Substitutions in an antibody Fv modelled against Nocardia cyriacigeorgica EspG

A loop aspartate, held by the antibody through both its side chain and its backbone, is the most distinctive residue of this site on the ESX secretion-associated protein EspG from Nocardia cyriacigeorgica. A neighbouring aspartate and helical glutamates join it in an acidic patch, beside a helical surface that offers leucine, alanine and valine among charged residues. All structures and outcomes described here are computed rather than measured, so even the most plausible effect on binding remains a prediction.

Target sequence: MEADPVAIDLNVDAALLLKDLVGIDSYPPVLALLPNIYNLEDRDRVRAVVAEQLAEAGILVDDRVHPAVAQWLRCLDRPDVELVVRIVETGAGGETPGMLRMSLVRTGESHVLALRNDDYVVIQPVFHEGRQLNTVAGGGGGGGGGGAGGGGGARGGAKHGSCG

Starting Fv: VH: EVQLVESGGGVVQPGGSLRLSCAASGFDFVIAKMSWIRQAPGKGLEWVSGIFPLSAKIYYRDSVKGRFTISRDNSRKTLYLQMNSLRAEDTAVYYCARVVRRSKSIYLMKYWGQGTTVTVSS VL: DIVMTQTPLSLPVTPGEPASISCRSNQDLLDSDGDTLLEWYLQKPGQSPRLLIYKVSNRLSGVPDRFSGSGAGTDFTLRISRVEAEDVGVYYCMQSFEFPWTFGQGTKVDIK

Co-folded model of the target and the binder:
């Protein structure tokens, strides 16, 4: 059996495929992970490519989502508490500023962090001494060095949050 | 549950054609890898052909190249094997199989249909 | 094409006794990740084939632990430690190292 992942790095298309494979209703709205390919043939093409990338990374095993990752997605779908953070980078000139979008969720004793910058998405468990997220109000100082590109990759064994 | 149901077998004269179908359910067909395997009466298993998503990679055993065409239809969730210029030695039970990726280099024919019989005789 | 050779082709067994089936490839099946891509299948009478073991020695879920695989290089063995009546059928080794994938000739295991 492959080692459990500690985090997964995805592009938007890979995240959308994982959503459908696990069968969750939605990611946290702050991530704005919405379908943007409506032509069925094009969507199938993209899904086949990202499925290969996810399998290379060990996120798909027997063409199913690794159980730890699936659990993280279920936590994101139905959290008890959610901390939402948006960090806007004030850039020079008239360029559209970058935005780091984050959701930290708690379900039971489990915490899962999902973040997005442009096409780069990260989902990972976070281990915290159990407190309600709303009392640990986020001074989240995570400036986003935006990840360009995004292999849907995760490595290593991981502890994962339990959502259910 | 994963289900694979082959159909389209029958009796055909040498030189004839048949198209086999494998109806798939219980998994995401779009991302699936599929194979055809056959077994002549009283003989062993013989891998025939395999296909990757989008038909991006297609493989055949040498004895069927140019005569058989594997294809897939994602909207119908169906795998096909078009068999032309059939010969007596193509007489077999034909199975479709779903190939899963266990790990980076490990591909497994984990799910098999019940098979459909092709008989080529004059 | 990689040739897989099984011996014996017929193996009468007494229930409760061990059985061994040999499989030899005409080339090494070791890939660049260090995995040896050798599998074992069982086809019980009247049934479709069923994958038992992959990567030489890894049993699929639901395969009894009386089945074990071993081997290295080009020589591989499937062992059944205590044969049961339900183990009757034809056993095939198969290489998944390169296309076309190829099976051995099969070993028919039968009760004496």
């Amino acid at each position: 059996m492959e080692a459990d992942p500690v985090a997964i790095d995805l592009n938007v298309d890979a995240a959308l495929l994982l959503k459908d494979l696990v069968g969750i209703d939605s990611y946290p709205p702050v991530l704005a992970l919405l379908p943007n390919i409506y032509n069925l043939e094009d969507r199938d093409r993209v899904r086949a490519v990202v499925a290969e990338q996810l399998a290379e990374a060990g996120i798909l095993v027997d063409d199913r989502v690794h159980p730890a990752v699936a659990q993280w997605l279920r936590c994101l779908d139905r959290p008890d508490v959610e901390l939402v953070v948006r960090i806007v980078e004030t850039g020079a000139g008239g360029e559209t500023p970058g935005m780091l979008r984050m959701s930290l969720v708690r379900t039971g004793e489990s915490h899962v962090l999902a973040l997005r910058n442009d096409d780069y998405v990260v989902i990972q468990p976070v281990f915290h001494e159990g407190r309600q997220l709303n009392t640990v109000a986020g001074g989240g100082g995570g400036g986003g060095g935006g990840g360009a590109g995004g292999g849907g990759g995760a490595r290593g064994g991981a502890k994962h949050g339990s959502c259910g | 549950e994963v289900q694979l149901v082959e159909s389209g077998g029958g009796v055909v004269q040498p030189g004839g054609s048949l198209r086999l179908s494998c109806a798939a359910s219980g998994f995401d067909f779009v991302i699936a890898k599929m194979s055809w395997i056959r077994q002549a009466p009283g003989k062993g298993l013989e891998w025939v052909s395999g296909i990757f998503p989008l038909s991006a990679k297609i493989y055949y055993r040498d004895s069927v190249k140019g005569r058989f065409t594997i294809s897939r239809d994602n909207s119908r969730k169906t795998l096909y094997l078009q068999m032309n210029s059939l010969r007596a030695e193509d007489t077999a039970v034909y199975y479709c199989a779903r190939v899963v990726r266990r790990s980076k280099s490990i591909y497994l024919m984990k799910y098999w249909g019940q098979g459909t019989t092709v008989t080529v005789s004059s | 094409d990689i040739v897989m050779t099984q011996t014996p082709l017929s193996l009468p067994v007494t229930p409760g006794e061990p059985a061994s089936i040999s499989c030899r490839s005409n080339q090494d099946l070791l890939d660049s990740d260090g995995d040896t891509l050798l599998e074992w299948y069982l086809q019980k009478p009247g049934q479709s084939p069923r994958l038992l073991i992959y990567k030489v020695s890894n049993r699929l879920s639901g395969v009894p632990d009386r089945f074990s695989g071993s081997g290295a290089g080009t020589d591989f063995t499937l062992r059944i430690s205590r044969v049961e009546a339900e183990d009757v059928g034809v056993y095939y080794c198969m290489q998944s190292f390169e296309f076309p994938w190829t099976f051995g000739q099969g070993t028919k295991v039968d009760i004496k």

Numbering is sequential along each chain rather than by an antibody scheme. Antibody residues are marked VH or VL, and unmarked residues belong to the target. Each mutant is made from, and compared with, the best design so far, called the template.

In the starting model, CDR-H3 covers the acidic patch. VH Arg101 forms salt bridges with Glu52 and Glu56, VH Arg102 and VH Lys110 with Asp62, and VH Arg98 with Asp63, while VH Val100 rests against Asp62. In CDR-H1, VH Lys33 pairs with Glu52, VH Asp28 pairs with Arg47 and touches Leu21, VH Val30 meets Asp44, and VH Ile31 lies against Leu21 and Ala51. From CDR-H2, VH Leu54 contacts Arg45 and Ala48.

VH R101Q, in CDR-H3, makes predicted binding far weaker. Besides pairing with Glu52 and Glu56, the arginine lies against Ala55 and Glu56 and makes backbone hydrogen bonds with Asp62 and Asp63. With glutamine, the Fv can no longer be placed reliably on the target. Glutamine is polar but shorter and uncharged, which suggests that these glutamates call for a positive charge on a long side chain. The starting design remains the template.

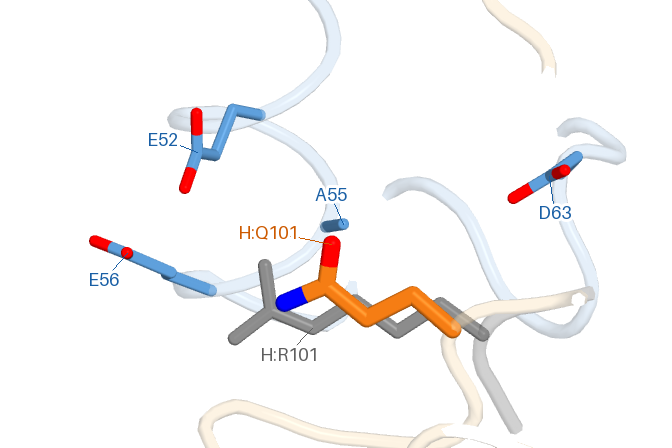
VH R101Q is shown with the old side chain in gray, the new one in orange, and target residues Glu52, Ala55, Glu56 and Asp63 in blue. Dashes in these pictures mark polar contacts in a single prediction; some don't hold up in repeat predictions, and the text doesn't count them.

VL D35N, in CDR-L1, leaves predicted binding about the same. Neither the aspartate nor the asparagine keeps a stable contact with the target, although VH Leu54 gains a contact with Asp44. Removing a negative charge might seem useful against an acidic site, but this one appears too remote to matter. The substitution is not kept.

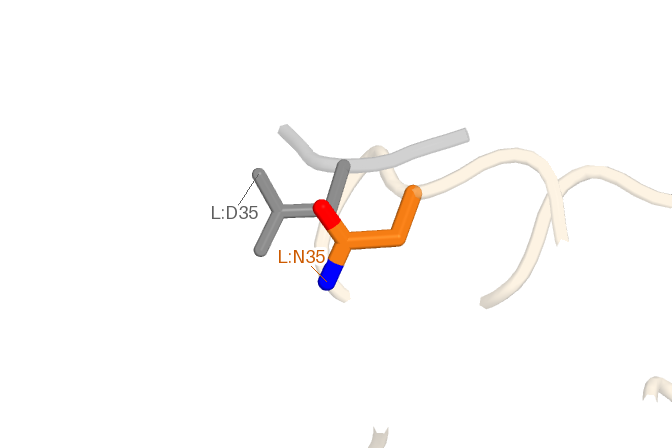
VL D35N is shown with no target residue near enough to be drawn.

The calculation is essentially indifferent to VH S103G in CDR-H3. The serine only grazes Glu2, and the glycine makes an equally marginal approach to Ala55. The adjacent VH Arg102 loses its packing against Asp62 but keeps the salt bridge. The serine side chain therefore seems to contribute little, and the template is unchanged.

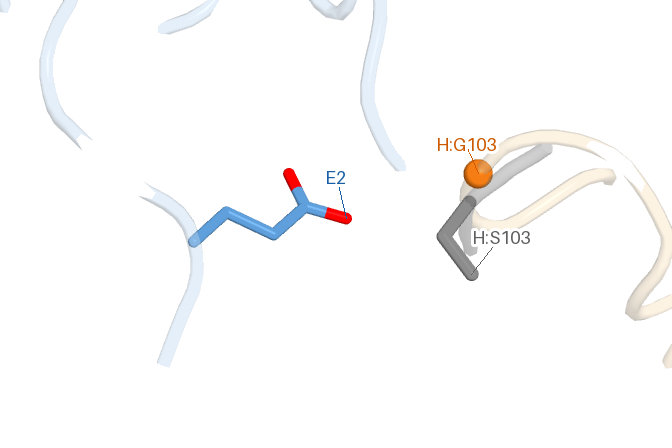
VH S103G is shown with target residue Glu2.

Combining VH R101Q with VL D31N, in CDR-L1, is strongly disfavored by the calculation. The VL aspartate has no persistent target contact, whereas the VH arginine links Glu52 and Glu56 on the helix to the Asp62 loop. The mutant has no dependable binding geometry. Since VH R101Q alone has the same effect, it is sufficient to explain the loss, and the VL substitution offers no rescue. Neither is retained.

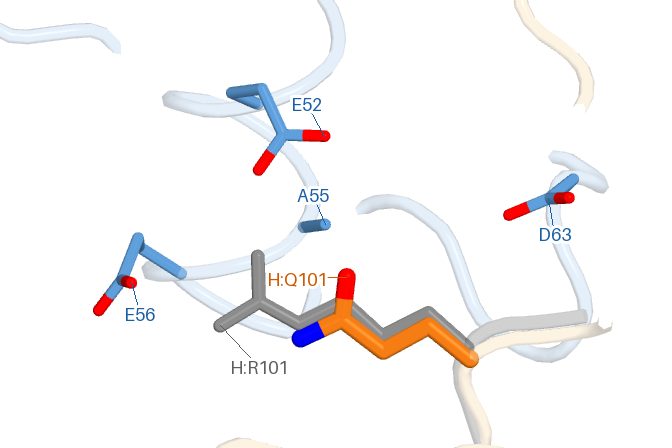
VH R101Q is shown near Glu52, Ala55, Glu56 and Asp63, with the mutant laid onto the template's pose.

With VH A56G, in CDR-H2, predicted binding is stronger. Neither alanine nor glycine holds a contact with the target, and the differences appear elsewhere. VH Lys33 gains a salt bridge with Asp63, and VH Leu54 exchanges its contact with Arg45 for one with Val49. Glycine permits backbone conformations that alanine does not, so it may let the loop settle differently against the helix. This mutant becomes the template.

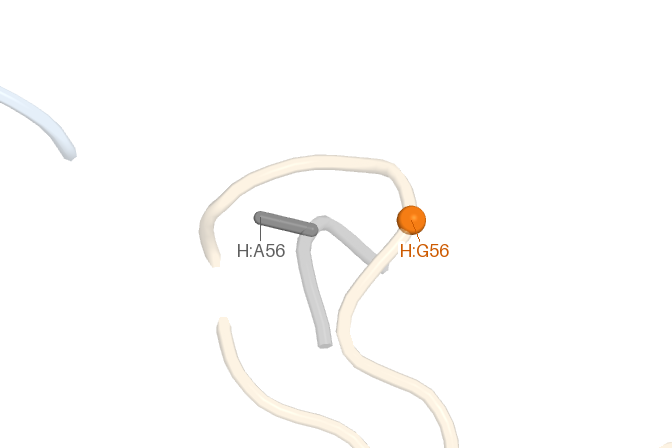
VH A56G is shown with no target residue within drawing range.

VH I31R in CDR-H1 together with VH L54F in CDR-H2 gives much weaker predicted binding. In the template, the isoleucine fits against Leu21 and Ala51, and the leucine against Ala48, Val49 and Glu52. The mutant yields no reliable pose. Arginine brings charge to a nonpolar patch, and phenylalanine adds bulk close to the helix, so either could be responsible. Both are discarded.

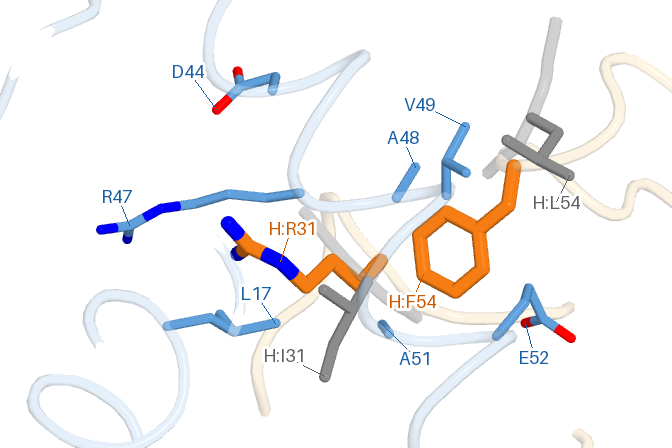
VH I31R and VH L54F are shown with Leu17, Asp44, Arg47, Ala48, Val49, Ala51 and Glu52.

The CDR-H3 pair VH R101T and VH K110Y is also heavily disfavored by the calculation. It removes the arginine that pairs with Glu52 and Glu56 and the lysine that pairs with Asp62, and the placement of the Fv becomes uncertain. Loss of positive charge on both sides of the acidic patch is a likely cause, although the share due to the lysine cannot be separated out. The template stands.

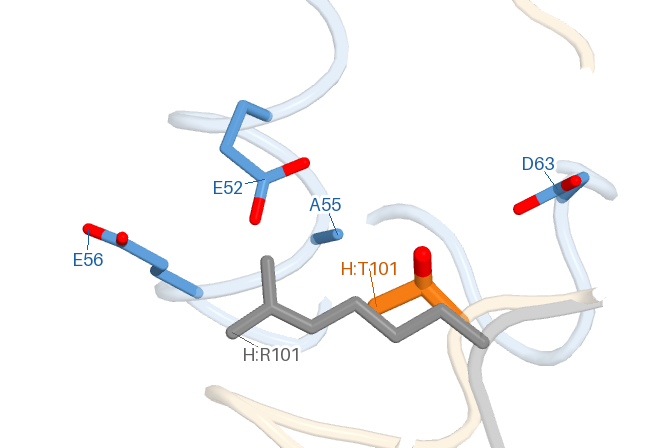
VH R101T is shown with Glu52, Ala55, Glu56 and Asp63.

For VH L54V with VH V100Y, in CDR-H2 and CDR-H3 respectively, predicted binding is far weaker. Valine at VH position 54 keeps the leucine's contact with Glu52 but loses Ala48 and Val49. The tyrosine lies against Asp62, as VH Val100 does, while the neighbouring VH Arg101 loses its packing against Glu56. The branched valine may fit the helix poorly, or the large ring may disturb CDR-H3. Neither substitution is carried forward.

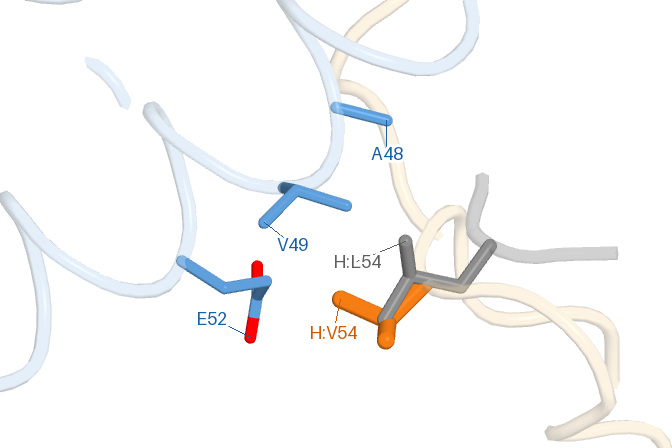
VH L54V is shown with Ala48, Val49 and Glu52.

A mutant carrying VH L54R and VH R102P is strongly disfavored by the calculation. It replaces the leucine lying on Ala48, Val49 and Glu52 and the CDR-H3 arginine paired with Asp62, and no well-defined complex emerges. Proline removes a charge and restricts the backbone directly beside VH Arg101, while arginine may be too large for VH position 54. These explanations cannot be told apart here, and the template is kept.

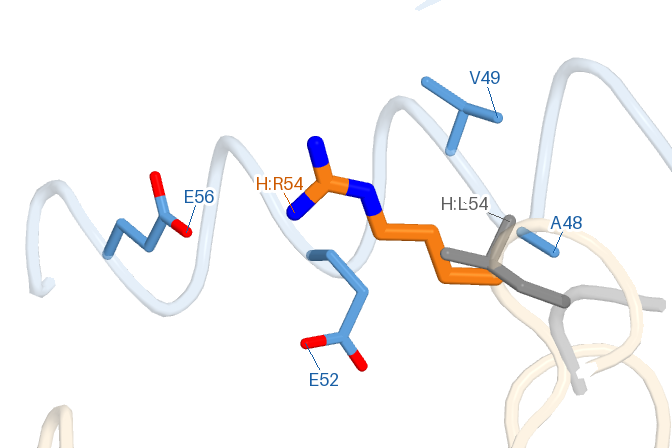
VH L54R is shown with Ala48, Val49, Glu52 and Glu56.

VH L54S makes predicted binding stronger. Serine remains against Ala48 and Glu52 but gives up the leucine's contact with Val49, and VH Asp28 loses its salt bridge with Arg47. The contacts thus do not explain the gain. A small polar side chain may simply sit more comfortably beside Glu52, an idea compatible with the phenylalanine, valine and arginine mutants, though each of those carries a second substitution. The new template contains VH L54S and VH A56G.

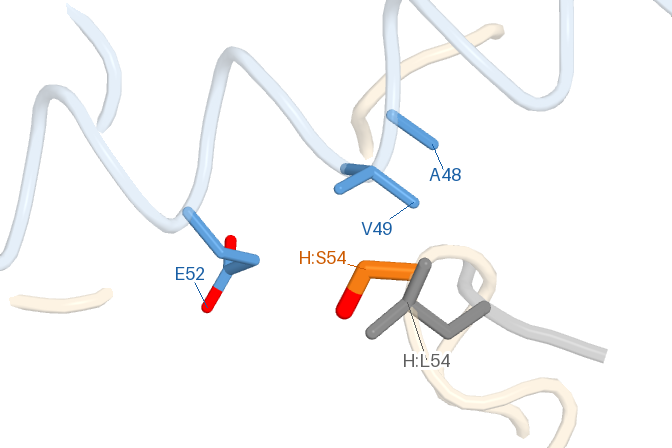
VH L54S is shown with Ala48, Val49 and Glu52.

VL F97L, in CDR-L3, has no appreciable effect on predicted binding. Neither hydrophobic side chain engages the target consistently, so the aromatic ring appears dispensable for recognition. The template does not change.

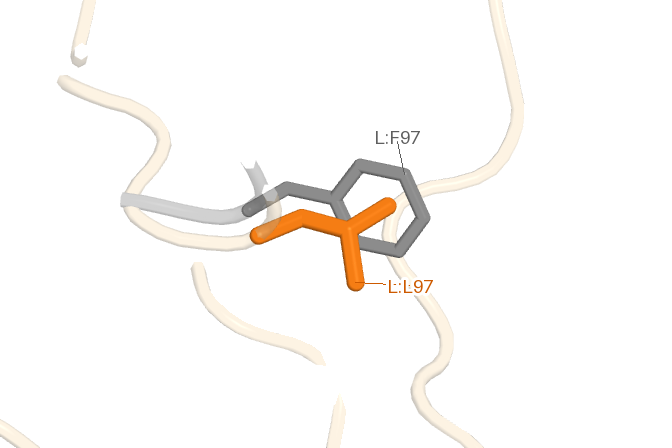
VL F97L is shown with no target residue close enough to appear.

Predicted binding is far weaker with VH V30H in CDR-H1 and VH V99N in CDR-H3. The histidine leans on Arg47, whereas the original valine meets Asp44, which is now contacted by the framework residue VH Asn74. At VH position 99, both valine and asparagine only brush Asp63. VH Lys33, although unchanged, loses its salt bridges with Glu52 and Asp63. This suggests a shift in the interface that either substitution could cause, and neither is adopted.

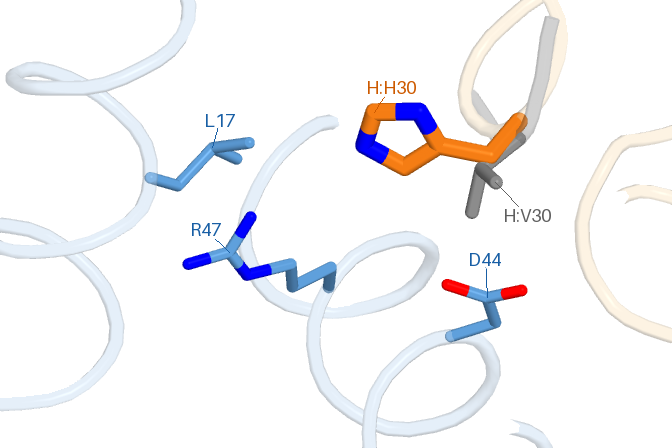
VH V30H is shown with Leu17, Asp44 and Arg47.

VH F52W in CDR-H2, combined with VL F97L, is favored by the calculation. Neither position has a lasting target contact before or after substitution, but the salt bridge between VH Asp28 and Arg47 returns. Because VL F97L alone is neutral on the same template, the gain probably comes from the tryptophan, either by itself or in concert with the leucine. The larger ring may act indirectly by supporting the VH loops. Both substitutions enter the template.

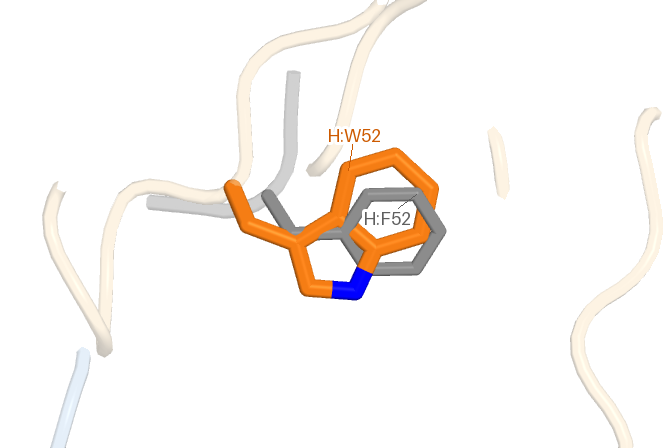
VH F52W is shown with no target residue near enough to be drawn.

VH D28N in CDR-H1 with VH R101Y in CDR-H3 gives weaker predicted binding. The asparagine still touches Leu21 but cannot form the salt bridge with Arg47. The tyrosine rests on Ala55 and preserves the main-chain hydrogen bond with Asp62, but the arginine's salt bridges with Glu52 and Glu56 and its hydrogen bond to Asp63 disappear. VH Lys33 also parts from Glu52. Lost charge pairing is the likely cause, though it cannot be divided between the substitutions, and neither is kept.

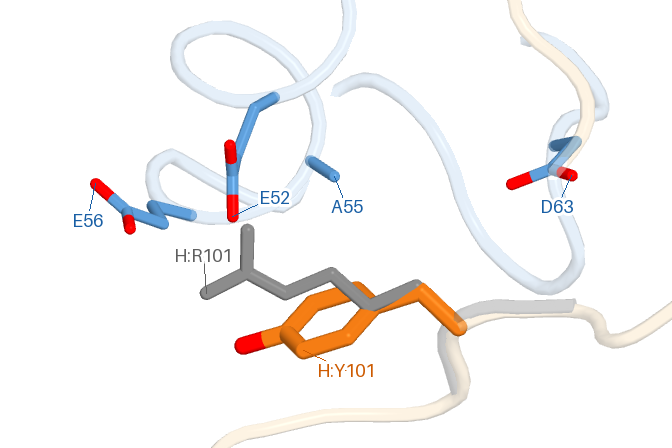
VH R101Y is shown with Glu52, Ala55, Glu56 and Asp63.

The best design overall carries VH F52W, VH L54S, VH A56G and VL F97L. Its predicted binding is far stronger than that of the starting Fv, and its interface is modelled with confidence.

Final Fv: VH: EVQLVESGGGVVQPGGSLRLSCAASGFDFVIAKMSWIRQAPGKGLEWVSGIWPSSGKIYYRDSVKGRFTISRDNSRKTLYLQMNSLRAEDTAVYYCARVVRRSKSIYLMKYWGQGTTVTVSS VL: DIVMTQTPLSLPVTPGEPASISCRSNQDLLDSDGDTLLEWYLQKPGQSPRLLIYKVSNRLSGVPDRFSGSGAGTDFTLRISRVEAEDVGVYYCMQSLEFPWTFGQGTKVDIK

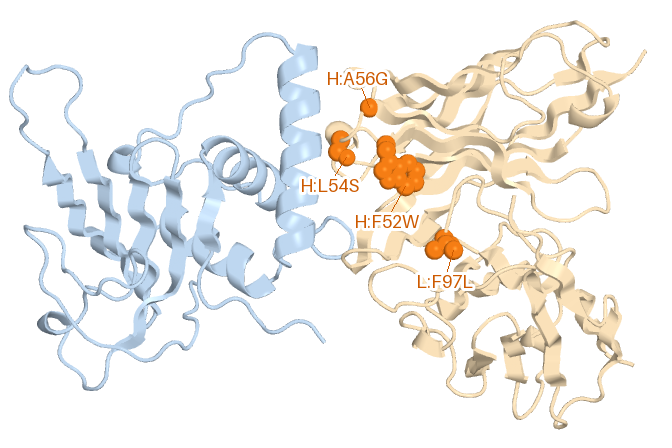
The final complex is shown with the target in pale blue, the Fv in pale orange, and the side chains that differ from the start as orange spheres.

Against this target, the predictions favor a VH surface that meets the acidic patch with long, positively charged side chains. The evidence is clearest for VH Arg101, which pairs with Glu52 and Glu56 while bonding to the backbone of Asp62. Around it, VH Arg102 and VH Lys110 pair with Asp62, VH Arg98 with Asp63, and VH Lys33 with Glu52 and Asp63. On the adjoining helical surface, the favored design places nonpolar VH Ile31 against Leu17, Leu21 and Ala51, and acidic VH Asp28 opposite Arg47. Compact VH Val30 and hydrogen-bonding VH Asn74 meet Asp44, and VH Pro53 rests on Ala48.

The predicted gains centre on CDR-H2, with a small serine at VH position 54 against Ala48, Val49 and Glu52, and with glycine at VH position 56 and probably tryptophan at VH position 52 helping without direct contact. The VL substitutions tested alone make little difference. The calculation disfavors every mutant that replaces VH Arg101. Less certainly, because the evidence comes from paired substitutions, it also argues against removing other salt-bridging residues or adding bulk at VH positions 30, 31, 54 and 100.